Editing a minibinder against a CheW-like domain

The target is a CheW-like domain-containing protein from a Candidatus Parcubacteria bacterium, and the sequence used may be just one domain of it.

Target sequence: MPIKVYKFILFHLADELWAMPLLPASQFIACEAITLIPGAPKNVLGLVYHGGKIISLLDTSGILSVRAKRANSRTCLVFDYQGDYYGLEVDSGNNTVKSKKIFTDRKKKNFNKYIKINKNKVYILDIETLWQQVKIYD

The site includes strands bearing L47, Y49, I54, D80, D84, Y85 and Y86, loops bearing I37, P38, G52 and G83, and a helix bearing W131. The 77-residue binder meets it with its first two helices and the loop between them.

Starting binder: GEDALVAAFEELLEIMEAALDANLGDIEHVISWETFKRLMGIDEEKVSENKLDYIRRFYEKFRSEQKKKIAERAAQQ

Here is the predicted structure of the unmutated complex.
Amino acid sequence: MPIKVYKFILFHLADELWAMPLLPASQFIACEAITLIPGAPKNVLGLVYHGGKIISLLDTSGILSVRAKRANSRTCLVFDYQGDYYGLEVDSGNNTVKSKKIFTDRKKKNFNKYIKINKNKVYILDIETLWQQVKIYD
Amino acid sequence: GEDALVAAFEELLEIMEAALDANLGDIEHVISWETFKRLMGIDEEKVSENKLDYIRRFYEKFRSEQKKKIAERAAQQ
């Protein structure tokens, strides 16, 4: 049996380190001009056009109810999810890591999975759970 | 309202078409219907099936037209 190894891309948000499963085309970009979408849900920031892609940009800190720490520039984690491009606004990018184990924090209902890096819990942000929060809040 | 939804739908299509026109040869993908629904905030439980089907048909026609433009550009290269 092959040993299952999980790959994650890390980012900073609200003085915390977060992980997202490594998806196709994952990269950090500087968020450029955002095209607003009339009538969009509160936490949909708009569209970004980058590298031939139309990217749907989300207000990650707003969805998670945390306070972003960015000053003047916007960093976006961009990835291909199910054939479309999405972006998460984050404070800054970090490394890609591998982990052999995913833990569950049984005291949490949402975003309760984490990996360990240097004995610290790094919670996993799942795009589908994130989108469910956007639908509920609109 | 239904009128507000249709107006937002039309404006988003104009924005997307303008992006294609401004980036001829660079745009490689047209957003799926599922992502379009998310961007519009469409809740299938709160929108009539007839209205949803109407908007979907228009969007899929738009997607088809844009895909043809992309394919034609690629064939010229």

All structures and outcomes here are computed, and none has been tested by experiment. Each variant is made from, and compared with, the best design so far, called the working design. Edits always refer to binder residues.

What does I27T/T35Y do? I27, in the binder's loop, rests against target I54, while T35, in the second helix, hydrogen bonds to target D84 and Y86. Predicted binding is far weaker, and no reliable complex emerges. Tyrosine may be too bulky for a snug polar spot, and threonine offers less hydrophobic surface than isoleucine, but the two effects cannot be separated.

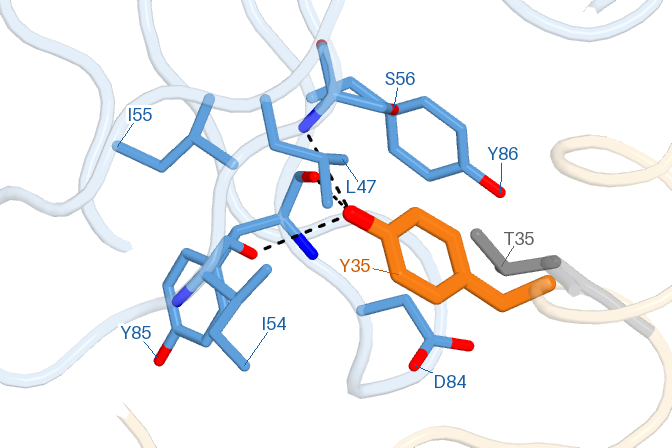
T35Y near target D84, Y85 and Y86, with the old side chain gray, the new one orange and target residues blue. Throughout, dashed lines are the polar contacts of just the one model drawn; the text goes by what most predictions agree on, which may be fewer bonds.

How does I15T/A19E/R38M fare? In the first helix, I15 touches target P38 and A19 touches target Y49. In the second, R38 lies against target W131 and forms a salt bridge with target E128. The variant ranks lower. T15 only grazes target T35, E19 hydrogen bonds to that threonine while still touching Y49, and M38 settles among target L58, Y86, W131 and V134. These gains may not repay the lost proline contact and salt bridge.

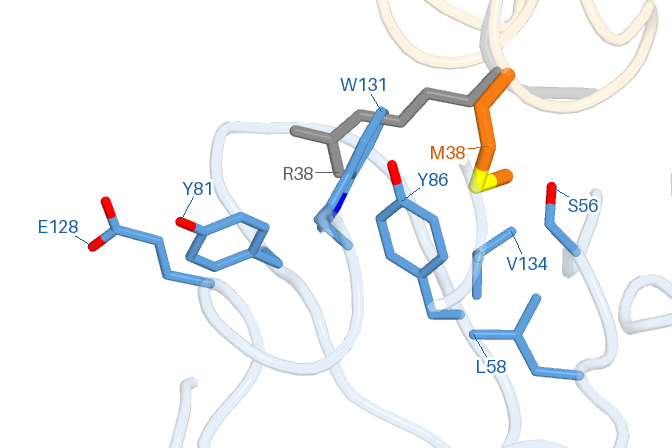
R38M among target L58, Y86, E128, W131 and V134.

What about E11K/R38Q? E11 lies along target P38 from the first helix, and R38 reaches target E128 and W131. The pair is predicted to diminish binding sharply, leaving no dependable pose. One edit reverses a charge and the other removes one, so altered electrostatics is a plausible cause.

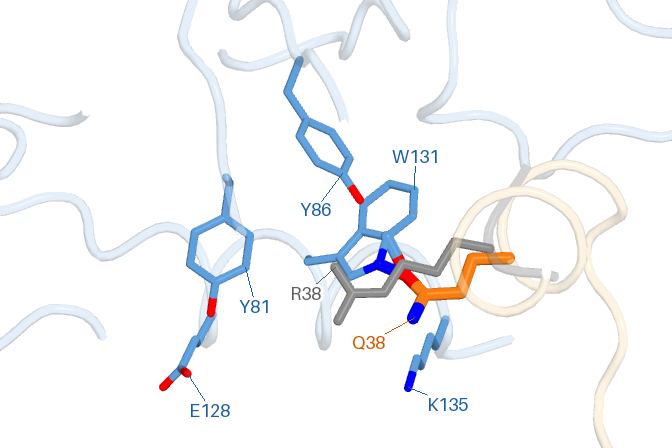
R38Q near target E128, W131 and K135.

What happens with A19G/H29R? A19 touches target Y49, and the loop residue H29 hydrogen bonds to target D84 and the backbone of G83. Predicted binding is stronger, and this becomes the working design. R29 keeps the G83 bond, lies against target Y85 and forms a salt bridge with target D80. G19 hardly reaches Y49, but binder N23 now meets it, while L20 meets target I54 and E28 hydrogen bonds to Y85. Arginine's reach and charge probably suit this acidic patch, though glycine may also help the helix settle.

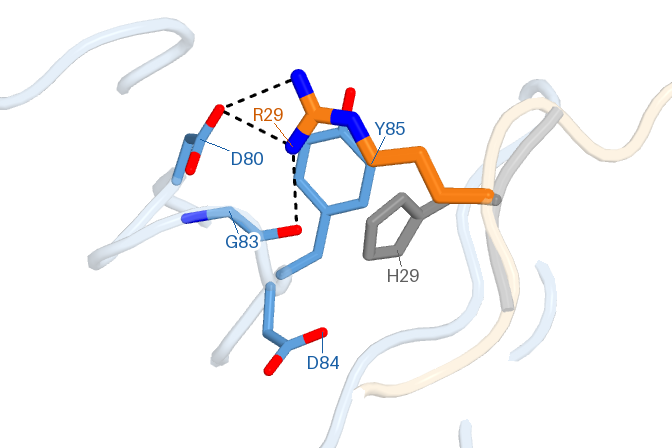
H29R beside target D80, G83, D84 and Y85.

Where does N23R/M40L lead? N23, in the first helix, sits against target Y49, and M40, in the second, only brushes target G39 and P41. The variant ranks far lower. Both new residues keep the same partners, and binder R29 adds a hydrogen bond to target Y85, so the contacts do not explain the drop.

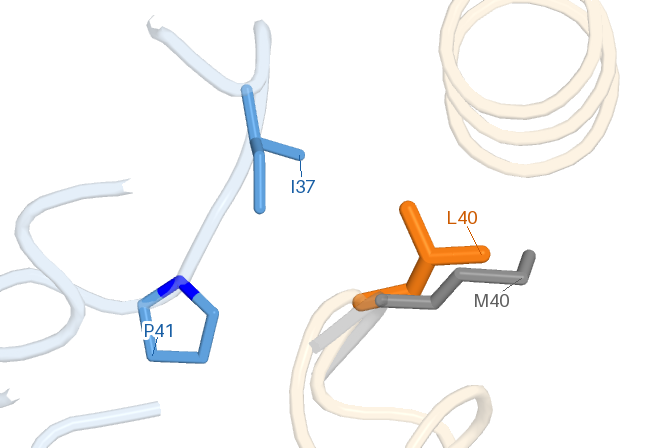
M40L near target I37 and P41.

And N23H/M40L, which edits the same neighbors of target Y49, G39 and P41? Predicted binding is weaker, though by less. H23 touches Y49, and L40 again makes only glancing contact. Histidine fares better than arginine in this background, and the shared M40L is a suspect, although it is never tried alone.

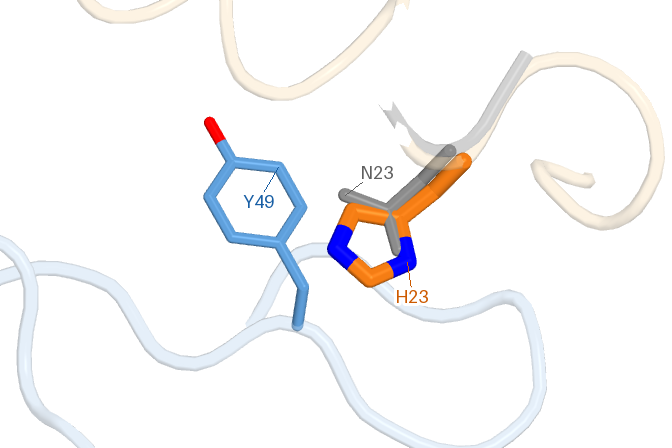
N23H beside target Y49.

What comes of L20I/E28P? L20 touches target I54, while the loop residue E28 makes a backbone-to-backbone hydrogen bond with target G52 and also bonds to target Y85. The edits are predicted to diminish binding greatly. I20 and P28 both touch I54, but the bonds from position 28 vanish, as do I27's contact with I54 and R38's salt bridge. Proline has no backbone NH and restricts the chain's shape, which probably disrupts the pairing with G52.

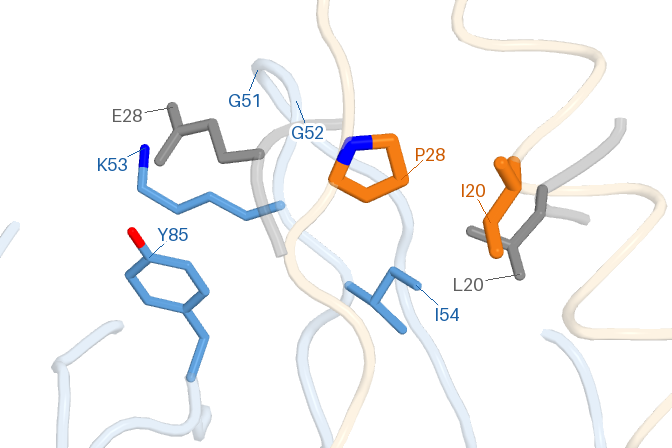
E28P and L20I near target G52, K53, I54 and Y85.

How about E11S/E28D? E11 lies along target P38, and E28 bonds to target G52 and Y85. Predicted binding is about the same, and the working design stays. S11 scarcely reaches P38, whereas D28 keeps both hydrogen bonds. A shorter acid seems able to do the job at 28, and close contact from position 11 appears dispensable.

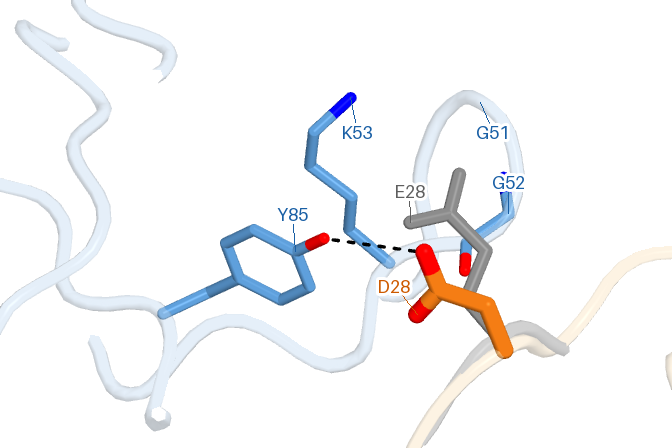
E28D beside target G52, K53 and Y85.

What is the effect of I31F/L39Y? I31, in the loop, rests on target I54, and L39, in the second helix, on target I37. The variant ranks far lower, with no trustworthy placement on the target. These aliphatic side chains may fill spaces too tight for aromatic rings, though either edit could be responsible.

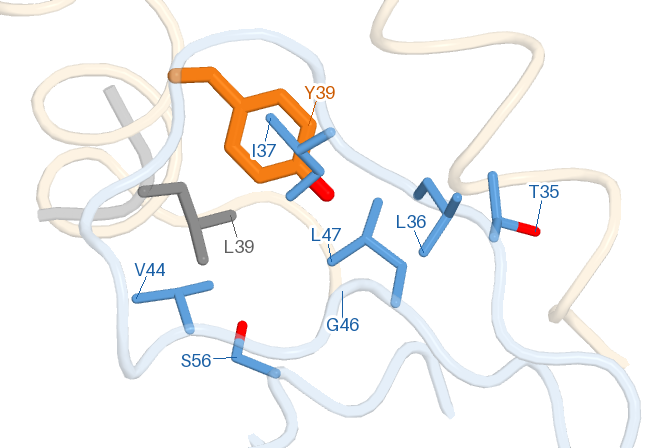
L39Y overlaid on the earlier design's pose, near target I37, V44, L47 and S56.

What does R29H/I31H bring? R29 engages target D80, G83 and Y85, and I31 touches target I54. Predicted binding is much weaker, and the model finds no convincing complex. The starting design docked with H29, so suspicion falls on placing a polar ring at 31 against a hydrophobic partner, perhaps compounded by giving up the salt bridge.

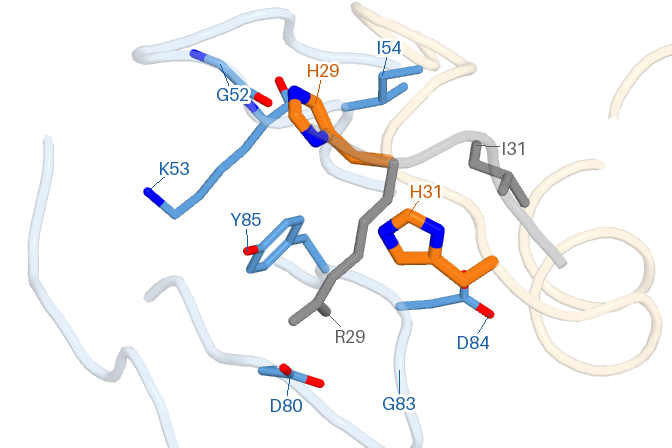
R29H and I31H overlaid on the earlier design's pose, near target I54, D80, G83 and Y85.

What follows from A8N/F58A? In the working design, neither A8 in the first helix nor F58 in the third touches the target consistently. The pair is predicted to boost binding and is carried forward. N8 now lies against target P38, while A58 stays out of contact. The longer side chain at 8 may cover the proline better, but an indirect effect of F58A on the binder's fold is also possible.

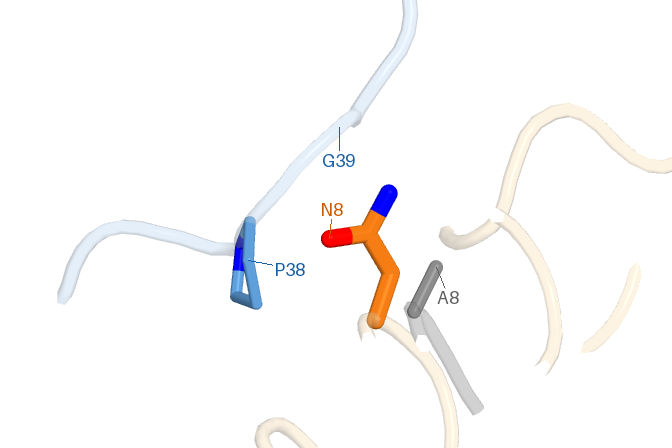
A8N beside target P38 and G39.

How does S32K/K46Y compare? S32, in the loop, hydrogen bonds to target D84 through both backbone and side chain, and K46, in a later loop, has no lasting partner. The ranking is essentially unchanged, so neither edit is kept. K32 retains the backbone bond and adds one to the backbone of target Q82, while Y46 touches target Y137. The new contacts may simply offset the lost serine bond.

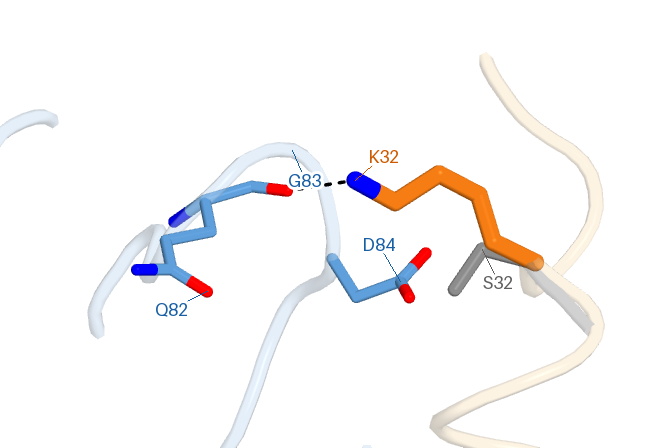
S32K beside target Q82, G83 and D84.

What about M40G/D43I? M40 skims target G39 and P41, and D43, in the loop after the second helix, touches target I136. This variant ranks lower. G40 loses contact and I43 shifts to target Y137, while binder I15 leaves target P38 and R38 loses its salt bridge. Glycine may loosen the helix, with effects that spread across the interface.

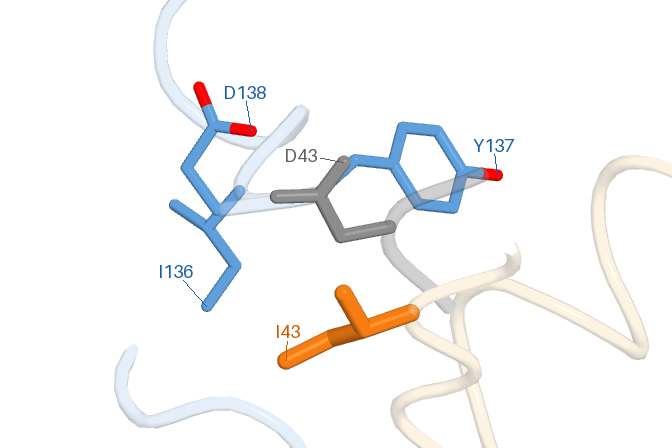
D43I near target I136, Y137 and D138.

What happens with R38M/L39R? R38 meets target E128 and W131, and L39 sits against target I37. Predicted binding is far weaker, and no credible pose remains. An earlier variant containing M38 still docked, so the likelier cause is a charged arginine forced into the hydrophobic spot at 39.

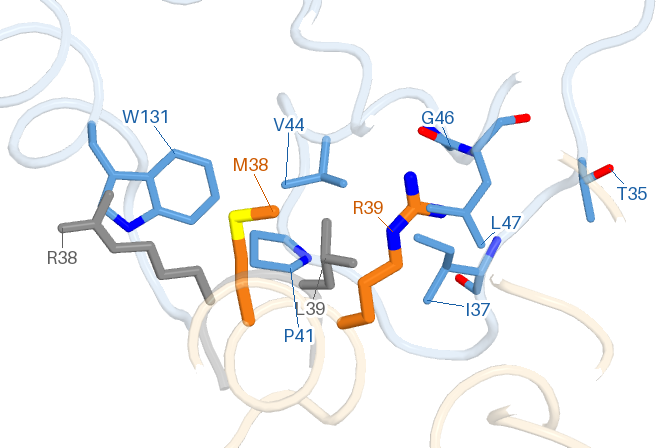
L39R and R38M overlaid on the earlier design's pose, near target I37, L47 and W131.

How does A18E/L24G/I27A turn out? A18 and L24 make no regular contact with the target, while I27 spans target Y49 and I54. The edits are predicted to diminish binding. E18 and G24 remain out of contact, and A27 touches only I54. Alanine is probably too small to cover both partners, though glycine could also make the loop floppier.

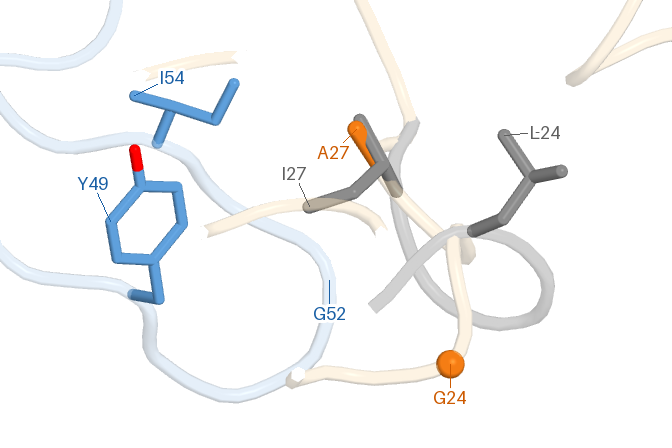
I27A and L24G near target Y49, G52 and I54.

What does E11F/T35D do? E11 touches target P38, and T35 hydrogen bonds to target D84 and Y86. The variant ranks far lower and cannot be placed reliably. Aspartate at 35 would face the like-charged D84, a likely source of repulsion. Both replacements tried for this threonine accompany large losses, although each comes with a second edit.

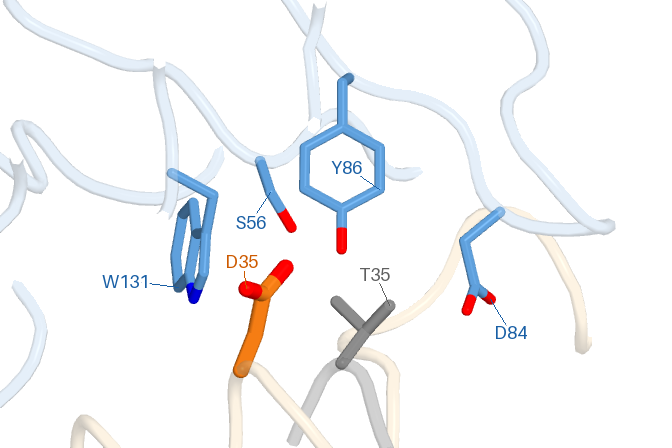
T35D overlaid on the earlier design's pose, near target S56, D84 and Y86.

Where does F9A/N23R/N50D land? N23 touches target Y49, while F9 in the first helix and N50 in the third have no persistent target partner. Predicted binding is stronger, making this the working design. R23 stays on Y49, and A9 and D50 remain out of contact. Binder M16 now meets target L47, and E28 gains a salt bridge with target K53, while L20 leaves target I54 and R38 loses its bridge to E128. The binder may have settled a little differently. N23R also appeared in a much poorer variant, so its value seems to depend on the accompanying edits.

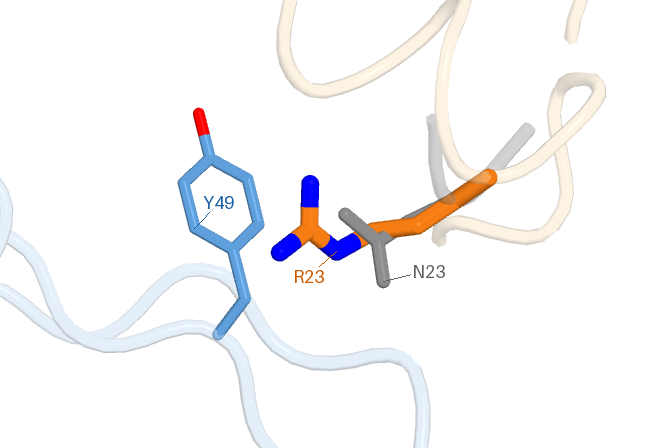
N23R beside target Y49.

What is the result of L12Q/R29F? L12, in the first helix, rests on target I37, and R29 engages target D80, G83 and Y85. The pair is predicted to diminish binding severely. Q12 still touches I37 and F29 lies against G83, D84 and Y85, but the salt bridge and backbone hydrogen bond are gone. Binder N8, E11 and I15 also stop packing against target P38. A ring cannot replace arginine's polar bonds, and glutamine may unseat the first helix.

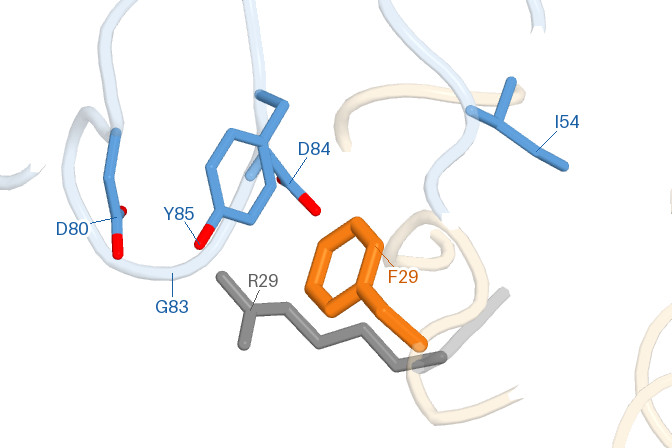
R29F near target D80, G83, D84 and Y85.

How does I15K/G19A/R23H fare? I15 touches target P38, G19 just grazes target Y49, and R23 lies against that tyrosine. It ranks lower. K15 turns to target T35 and hydrogen bonds to the backbone of target L36, A19 makes no stable contact, and H23 stays on Y49. R38 regains its salt bridge, yet that does not rescue the variant. As with I15T, losing hydrophobic cover over P38 is a plausible cost.

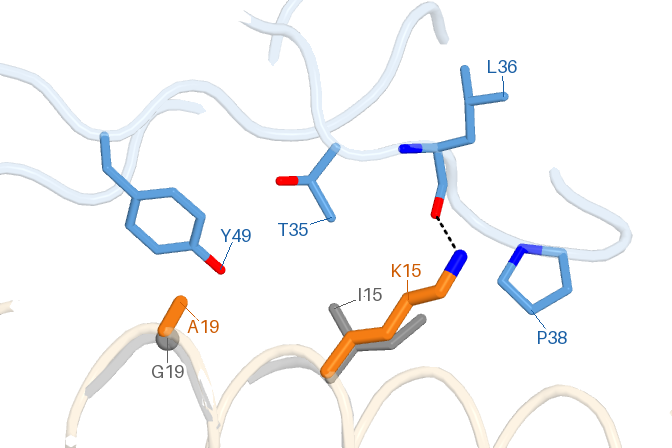
I15K and G19A near target T35, L36, P38 and Y49.

The best design overall combines A19G/H29R, A8N/F58A and F9A/N23R/N50D. It ranks far higher than the start, and its interface is predicted with confidence.

Final binder: GEDALVANAEELLEIMEAGLDARLGDIERVISWETFKRLMGIDEEKVSEDKLDYIRRAYEKFRSEQKKKIAERAAQQ

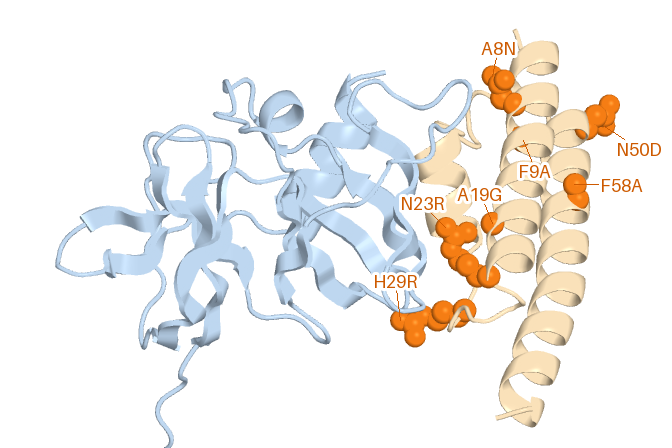
The final complex, with the target pale blue, the binder pale orange and side chains that differ from the start as orange spheres.

Since every variant combines edits, the lessons for single positions are inferences. The predictions favor a binder with aliphatic side chains over the target's hydrophobic surface: L12 and L39 on I37, I15 on P38, M16 on L47, and I27 and I31 on I54. Binder N8 adds cover at P38, and R23 joins I27 on Y49.

Beside that surface, they favor precise polar contacts. Position 28 suits an acidic residue whose backbone can pair with target G52, and position 29 an arginine reaching target D80 and G83. Binder S32 holds target D84, and a small hydroxyl-bearing T35 bonds to both D84 and Y86. R38 stays against target W131, though it sits near the like-charged target K135 and its bridge to E128 appears optional. Positions 11, 32 and 46 show some tolerance for change.

The predictions argue against proline at 28, aromatic or charged replacements at 31 and 39, a bulky or acidic residue at 35, polar replacements at 12 and 15, a smaller side chain at 27, and trading R29 for a ring.